The target is a PRC-barrel domain-containing protein from Ilumatobacter.

Target sequence: MSEHLPHSTSYRGHDVVDPTHRLIGTISDVVFDDHGDPQWAVVDLGLLRSSHYLPVASGYMTESGEFVVPFDKKVVKSAPKVERNHVVDATVSRELERHYELT

Starting binder: MSKLRKRYRKARKEFKEIAKLNGIEDKDDFKKIAIEVLKENPSKFSPSELEIIVDFLDYDDDDNEEEDEFELRLEIKIMRIVMERLMELKRRQ

Computed backbone of the complex, before any changes:
């Protein structure tokens, strides 16, 4: 069953963890697809570190408010870096799909 | 690690609130100000802490990639020092 209840505020501020519950980062923004559904999360790895995209569809939110993804921190850190305006154009989208093996 | 993670989350929230009071909401501006404050206060950090700070600046290497209690504590320390500086600047206005 798919419910269209999650919005960017449903994700912002939540910790992202790997399958062993180790901290990867914190969601700071969400990028939506053409249908208005969450597609990419912007994950902030720390004050002095960059932000990186990860695919919303690959993870799930626990009842405690942690967003669990099947990736470790190394995989997320090596994903394309988020630029100031948080835009995911076709080129970046293809890189992300290749990086996370979504295609 | 759960307590430390909660302290980290609380520190980030407080930092964003204080930065917002100083008109700073963009990630790149946070980073610039943090770097400037760190340059003004190098004696507050050990050599090993400074080495980790360089890694934080998003240099592409494969060293310590695991969640690390030391790294989280260092991030909290950096945020507190930067918050103190931002509050000092606000008082001067």
């Amino acid at each position: 069953m798919s419910e269209h209840l999650p919005h960017s505020t449903s994700y912002r501020g939540h910790d992202v963890v790997d399958p062993t519950h180790r901290l990867i980062g914190t969601i700071s923004d969400v990028v939506f697809d053409d249908h208005g559904d969450p597609q990419w999360a912007v994950v902030d790895l720390g004050l002095l570190r960059s932000s990186h995209y990860l695919p919303v569809a690959s993870g799930y939110m626990t009842e405690s408010g942690e967003f669990v993804v099947p990736f470790d921190k190394k995989v997320v850190k090596s994903a394309p870096k988020v630029e100031r305006n948080h835009v995911v154009d076709a080129t970046v989208s293809r890189e992300l799909e290749r990086h996370y093996e979504l295609t | 690690m759960s307590k430390l993670r909660k302290r980290y989350r609380k520190a980030r929230k407080e930092f964003k609130e204080i930065a917002k009071l100083n008109g700073i909401e963009d990630k790149d501006d946070f980073k610039k100000i943090a770097i400037e404050v760190l340059k003004e206060n190098p004696s507050k950090f050990s050599p090993s802490e400074l080495e980790i700070i360089v890694d934080f600046l998003d240099y592409d290497d494969d060293d310590n990639e695991e969640e690390d209690e030391f790294e989280l504590r260092l991030e909290i320390k950096i945020m507190r020092i930067v918050m103190e500086r931002l509050m000092e600047l606000k008082r001067r206005q």

All structures and outcomes here are computed predictions, judged at the interface, rather than measurements.

Q: Binder Asp58 has no steady target contact. Would you expect aspartate 58 to lysine to loosen the binder's hold?

A: No, the predicted hold is about unchanged. Lys58 makes no steady contact either, which probably explains why. The starting binder remains the parent sequence, the best so far, on which each variant is built until one improves on it.

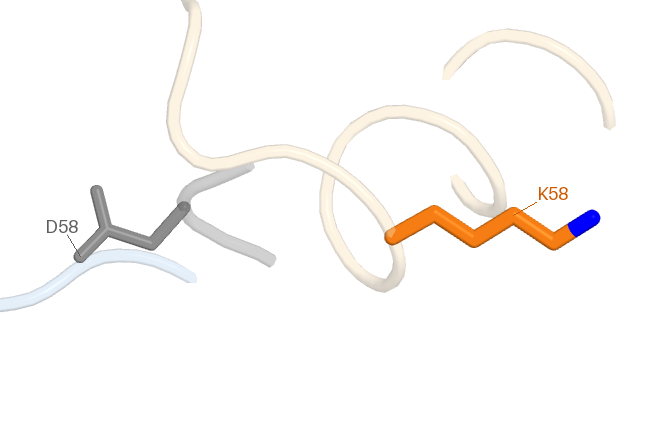
Aspartate 58 to lysine, with the old side chain gray and the new orange; target residues, blue in other close-ups, are too distant to draw. These views use one predicted model apiece and draw its polar contacts as dashes; the discussion ignores those that don't recur across predictions.

Q: Binder Leu38 rests against target Leu48, while binder Glu75 touches target Gly46 and hydrogen-bonds to the Leu47 backbone. Say what leucine 38 to arginine with glutamate 75 to leucine does to the modelled interaction.

A: It greatly loosens the predicted interaction, leaving no reliable pose. Putting charge against leucine or losing the hydrogen bond could be responsible.

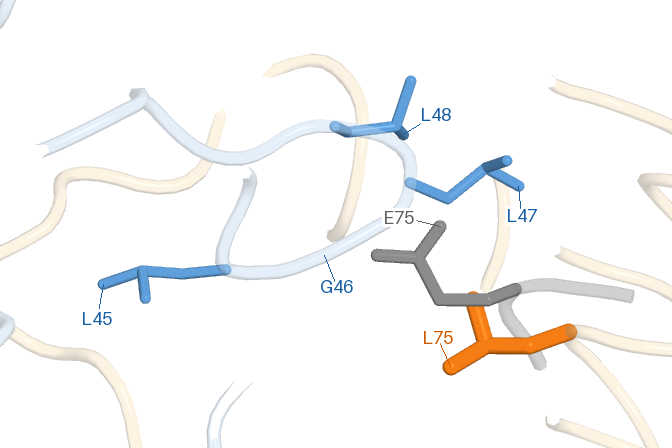
Glutamate 75 to leucine, with target Leu45 through Leu48.

Q: Binder Arg9 forms a salt bridge with target Asp15. Is the arginine 9 to lysine variant predicted to bind more tightly or more loosely than the parent sequence?

A: Neither; predicted binding is similar. Lys9 only grazes target Gly13, but binder Arg5 and Arg12 pair with Asp15, perhaps compensating.

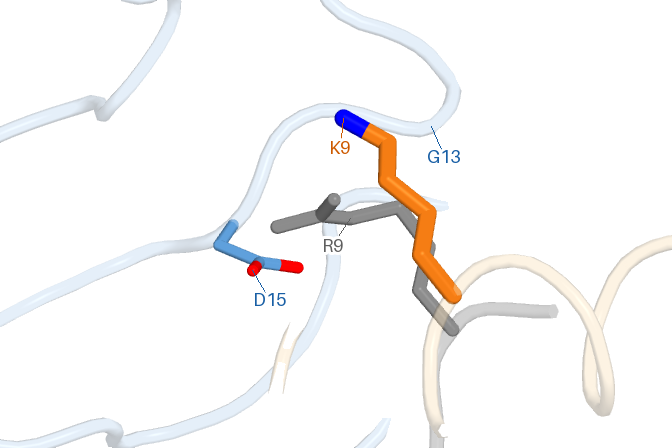
Arginine 9 to lysine, with target Gly13 and Asp15.

Q: Binder Phe15 lies against target Leu47, and binder Asp26 brushes target Arg84. Would you expect phenylalanine 15 to asparagine with aspartate 26 to threonine to loosen the hold?

A: Yes, the predicted hold loosens. The pose shifts, Thr26 still brushes Arg84, and Asn15 scarcely reaches Leu47. A small polar side chain probably covers leucine poorly, though neither substitution is isolated.

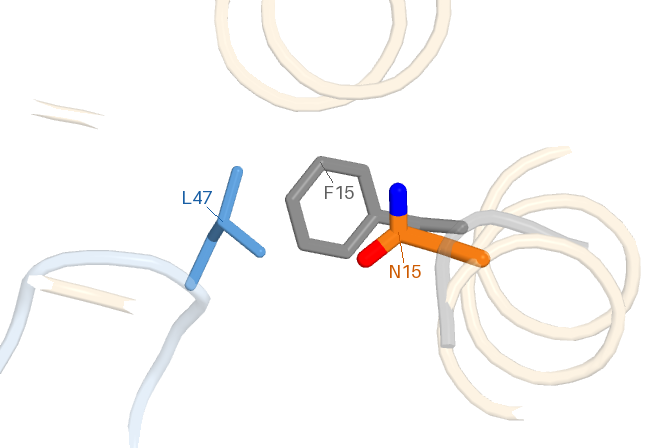
Phenylalanine 15 to asparagine, with target Leu47.

Q: In the binder, Leu50 has no steady contact, Phe56 covers target Leu48 and Arg49, and Glu66 pairs with target Arg22. Say what leucine 50 to arginine, phenylalanine 56 to aspartate and glutamate 66 to proline do together.

A: They sharply loosen the predicted interaction, and the binder cannot be placed reliably. Lost nonpolar contact or proline disturbing helix 4 may contribute.

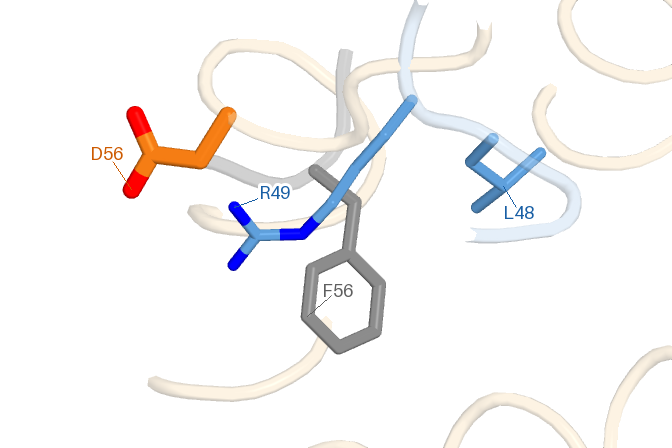
Phenylalanine 56 to aspartate, overlaid on the parent's pose, with target Leu48 and Arg49.

Q: Binder Lys27 pairs with target Asp44 and hydrogen-bonds to the Gly46 and Arg49 backbones. Binder Asp28 grazes target Arg84, and binder Glu75 meets target Gly46 and Leu47. Do lysine 27 to aspartate, aspartate 28 to glutamate and glutamate 75 to threonine make predicted binding tighter or looser?

A: Far looser in the prediction, with no dependable pose. Reversing the charge beside Asp44 is a plausible cause, but three changes come together.

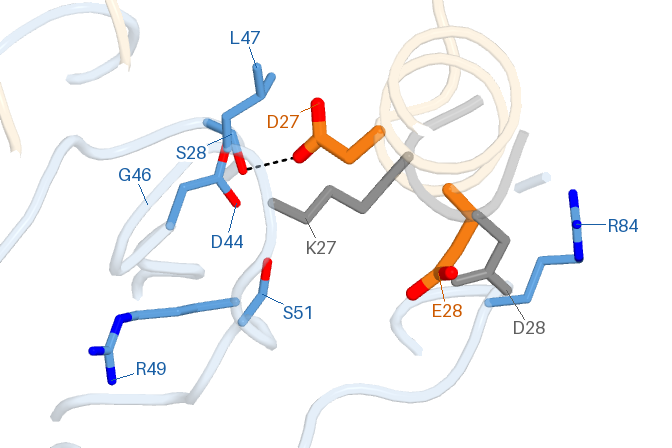
Lysine 27 to aspartate and aspartate 28 to glutamate, with target residues including Asp44, Gly46, Arg49 and Arg84.

Q: Binder Arg12, in helix 1, pairs with target Asp44. Would you expect arginine 12 to valine to loosen the hold?

A: Yes, the modelled hold loosens. Val12 meets target Leu47 instead, while binder Lys31 and Ala34 lose target Leu48 and Leu47, respectively. This rearrangement may matter alongside the lost salt bridge.

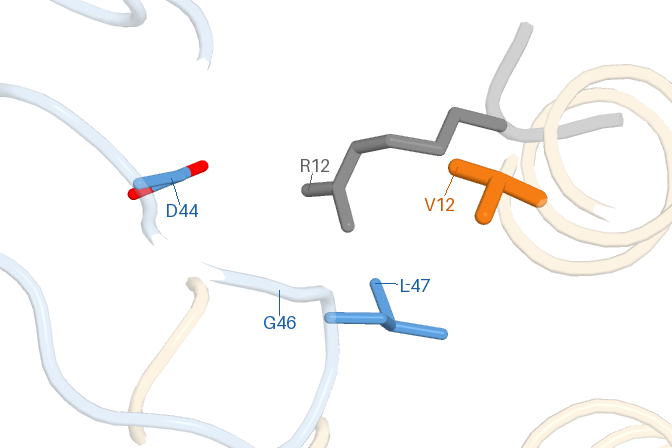
Arginine 12 to valine, with target Asp44, Gly46 and Leu47.

Q: Binder Arg12 pairs with target Asp44, and binder Glu67 touches target Leu23. Does arginine 12 to histidine with glutamate 67 to isoleucine give tighter or looser predicted binding?

A: Neither; it is predicted to bind about as well. His12 has no steady partner, but in a shifted pose binder Ile67 and Asp61 meet target Arg49, possibly offsetting that loss.

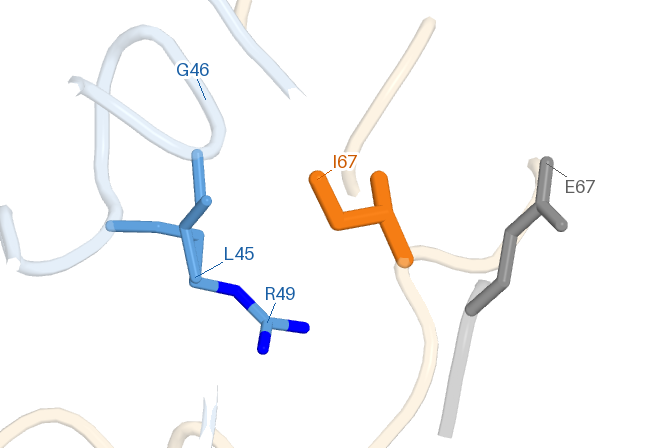
Glutamate 67 to isoleucine, with target Leu45, Gly46 and Arg49.

Q: Binder Leu57, in helix 3, touches target Leu48. Say what leucine 57 to asparagine does to the interaction.

A: Nothing notable; the predicted interaction holds. Asn57 has no steady contact, suggesting that other binder residues cover Leu48 adequately.

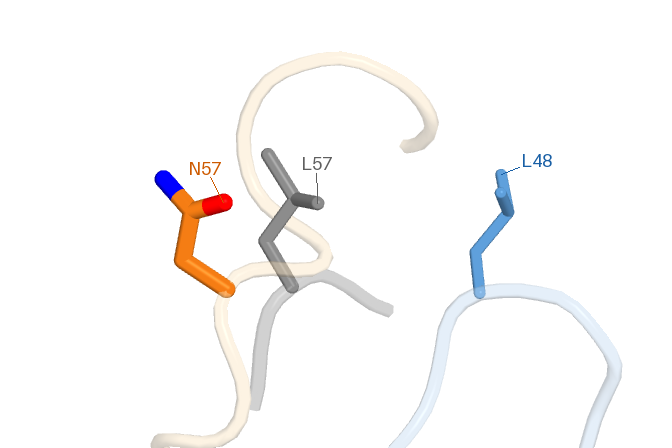
Leucine 57 to asparagine, with target Leu48.

Q: Binder Arg5 engages target Asp15, Leu23, Glu66 and the His21 backbone. Binder Asp29 has no steady contact, and binder Ile35 skims target Leu48. Would you expect arginine 5 to lysine, aspartate 29 to phenylalanine and isoleucine 35 to glycine to loosen the hold?

A: Yes, the computed hold loosens. The pose shifts, Lys5 merely grazes Asp15 and Leu23, and Phe29 and Gly35 lack steady partners. Lysine may not replace arginine's multiple hydrogen bonds, and glycine may destabilize helix 2.

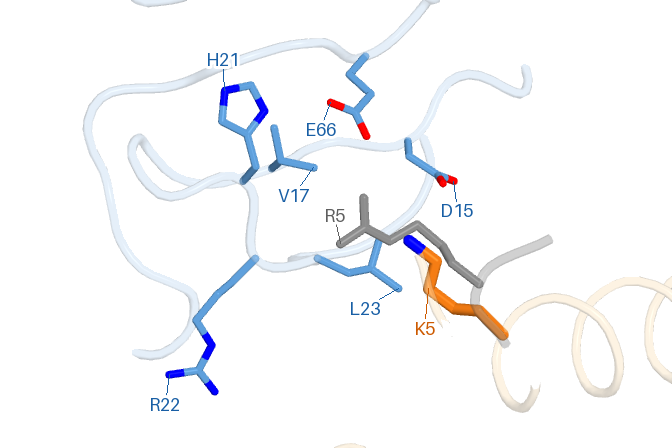
Arginine 5 to lysine, with target residues including Asp15, His21, Leu23 and Glu66.

Q: Binder Phe56 covers target Leu48 and Arg49, while binder Asp62 has no steady partner. Does phenylalanine 56 to glutamate with aspartate 62 to leucine tighten or loosen predicted binding?

A: Neither; predicted binding is comparable. Glu56 gives up Leu48 but forms a salt bridge with Arg49, plausibly an even trade. Leu62 stays unengaged.

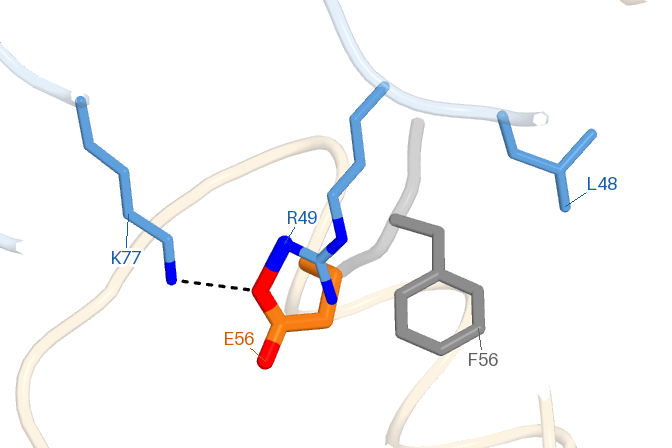
Phenylalanine 56 to glutamate, with target Leu48, Arg49 and Lys77.

Q: Binder Glu66, in helix 4, pairs with target Arg22. Say what glutamate 66 to aspartate does to the interaction.

A: It tightens the predicted interaction, and this variant becomes the parent sequence. Asp66 has no steady contact here, while binder Ile53 gains target Leu48. The contacts do not clearly explain the gain.

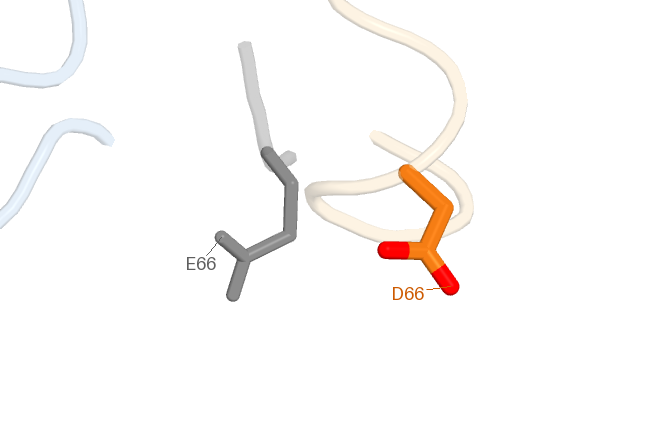
Glutamate 66 to aspartate, with no target residue near enough to draw.

Q: In the binder, Phe30 grazes target Leu47, Phe56 covers target Leu48 and Arg49, and Tyr59 lacks a steady partner. Do phenylalanine 30 to leucine, phenylalanine 56 to lysine and tyrosine 59 to aspartate make predicted binding tighter or looser?

A: Tighter in the prediction, and all three carry forward. Leu30 and Lys56 keep those contacts, although Lys56 puts positive charge beside Arg49. Asp59, in a loop, pairs with target Lys81, a plausible benefit that is not tested alone.

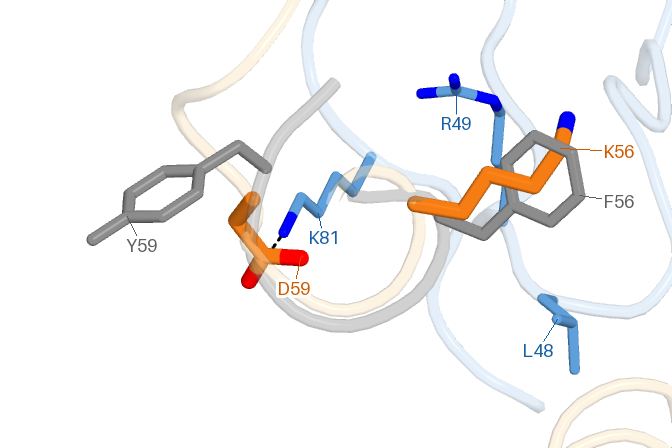
Phenylalanine 56 to lysine and tyrosine 59 to aspartate, with target Leu48, Arg49 and Lys81.

Q: Binder Asp26 now pairs with target Arg84, and binder Leu38 touches target Leu48. Would you expect aspartate 26 to tryptophan with leucine 38 to tyrosine to loosen the hold?

A: Yes, the predicted hold loosens greatly. Trp26 lies against target Asp44, and Tyr38 has no steady contact. Losing the salt bridge, the leucine contact or both may explain it.

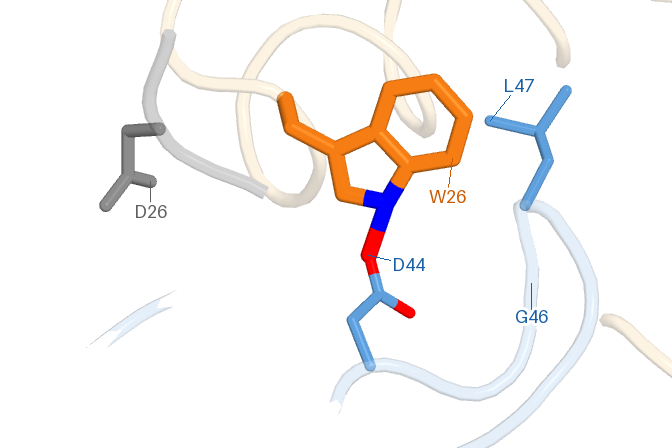
Aspartate 26 to tryptophan, with target Asp44, Gly46 and Leu47.

Q: Binder Arg12 now rests on target Thr26, while binder Lys27 holds target Asp44 and the Gly46 and Arg49 backbones. Say what arginine 12 to lysine with lysine 27 to arginine does.

A: It loosens the modelled interaction. Lys12 hardly reaches Thr26, while Arg27 keeps the polar links and adds target Leu47. Binder Ile78 loses target Leu48. Both charges are preserved, so shape probably matters.

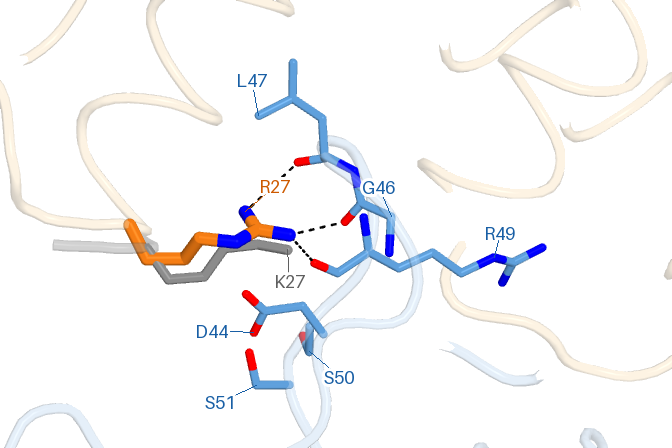
Lysine 27 to arginine, with target residues including Asp44, Gly46, Leu47 and Arg49.

Q: In the binder, Ile52 has no steady contact, Asp68 pairs with target Arg22, and Glu75 meets target Gly46 and Leu47. Do isoleucine 52 to leucine, aspartate 68 to glutamate and glutamate 75 to aspartate tighten or loosen predicted binding?

A: Neither; predicted binding is much the same. Leu52 stays unengaged and Asp75 only brushes Gly46. Glu68 hydrogen-bonds to target Leu23's backbone, and binder Asp61 pairs with target Arg49 and Lys77, perhaps compensating.

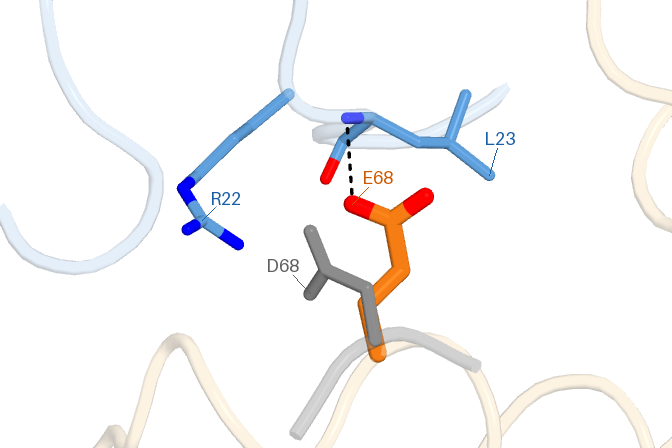
Aspartate 68 to glutamate, with target Arg22 and Leu23.

Q: Binder Arg12 touches target Thr26, and binder Asp29 now pairs with target Arg84. Would you expect arginine 12 to glutamate with aspartate 29 to glutamine to loosen the hold?

A: Yes, the computed hold is far looser. Glu12 sits near negatively charged target Asp44, and Gln29 loses the salt bridge. Repulsion and lost attraction may both contribute.

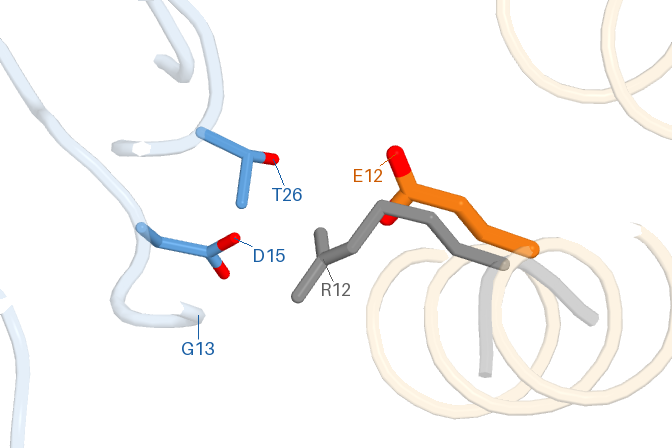
Arginine 12 to glutamate, with target Gly13, Asp15 and Thr26.

Q: Binder Asp68 pairs with target Arg22. Say what aspartate 68 to glutamate does alone.

A: Nothing notable; the modelled interaction holds. The longer Glu68 instead touches target Leu23 and hydrogen-bonds to its backbone, apparently a fair exchange.

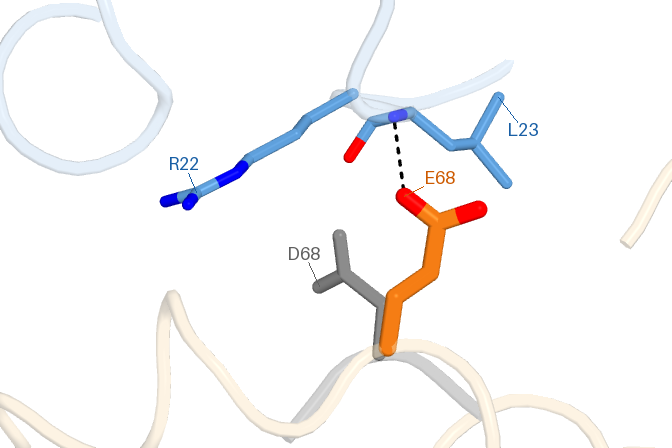
Aspartate 68 to glutamate, with target Arg22 and Leu23.

Q: Binder Lys56 lies against target Leu48 and Arg49, and binder Asp66 now makes a backbone hydrogen bond with target Arg22. Would you expect lysine 56 to tryptophan with aspartate 66 to glutamate to loosen the hold?

A: No, the predicted hold tightens, and both substitutions are kept. Trp56 covers the same residues without repelling Arg49, which now pairs with binder Asp61. Binder Glu66 has no steady contact, so tryptophan seems the likelier contributor, though it is not isolated.

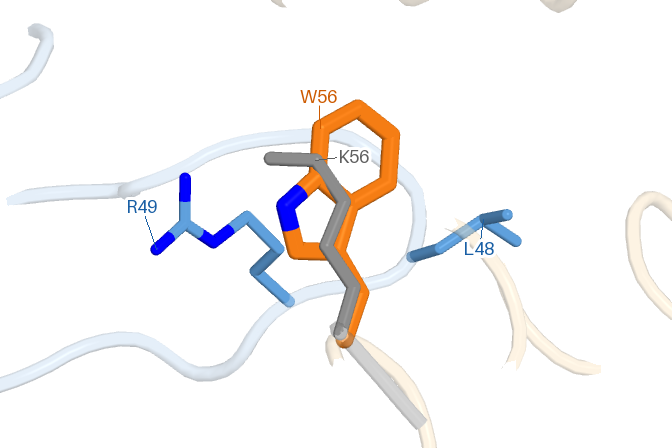
Lysine 56 to tryptophan, with target Leu48 and Arg49.

This last variant is the best overall: MSKLRKRYRKARKEFKEIAKLNGIEDKDDLKKIAIEVLKENPSKFSPSELEIIVDWLDDDDDDNEEEDEFELRLEIKIMRIVMERLMELKRRQ

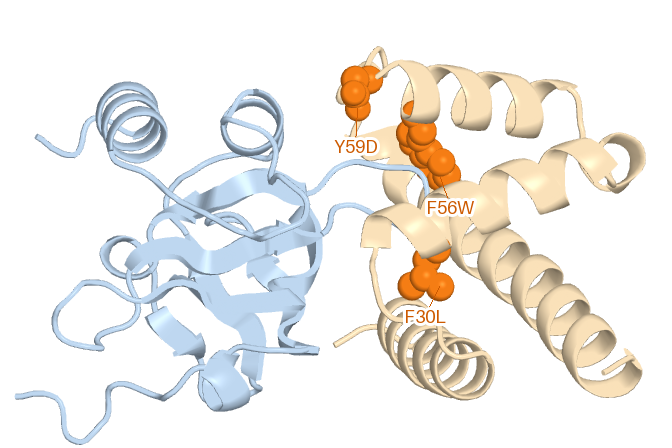
The final complex, with the target pale blue, the binder pale orange and side chains that differ from the start as orange spheres.

The final binder is predicted to bind far better than the start. It differs only by Leu30, Trp56 and Asp59, since position 66 returns to glutamate.

The predictions favor nonpolar cover for the target's two neighbouring loop leucines: binder Phe15 and Ala34 on Leu47, and binder Leu38, Ile53, Trp56 and Ile78 on Leu48. Binder Lys27 and Glu75 hydrogen-bond to that loop's backbone. Around this centre, they favor complementary charges. Binder Arg5, Arg9, Arg12 and Lys27 face target Glu66, Asp15 and Asp44. Binder aspartates 26, 28 and 29 surround target Arg84, while aspartates 59, 61, 63 and 68 meet target Lys81, Arg49, Lys77 and Arg22.

Lysine at binder position 9 or 58, asparagine at 57 and glutamate at 68 are tolerated. The predictions disfavor valine at 12 and, on the evidence of combined substitutions only, acids at 12 or 27, swapping those two basic residues, lysine at 5, asparagine at 15, tryptophan at 26, arginine or tyrosine at 38, and leucine or threonine at 75.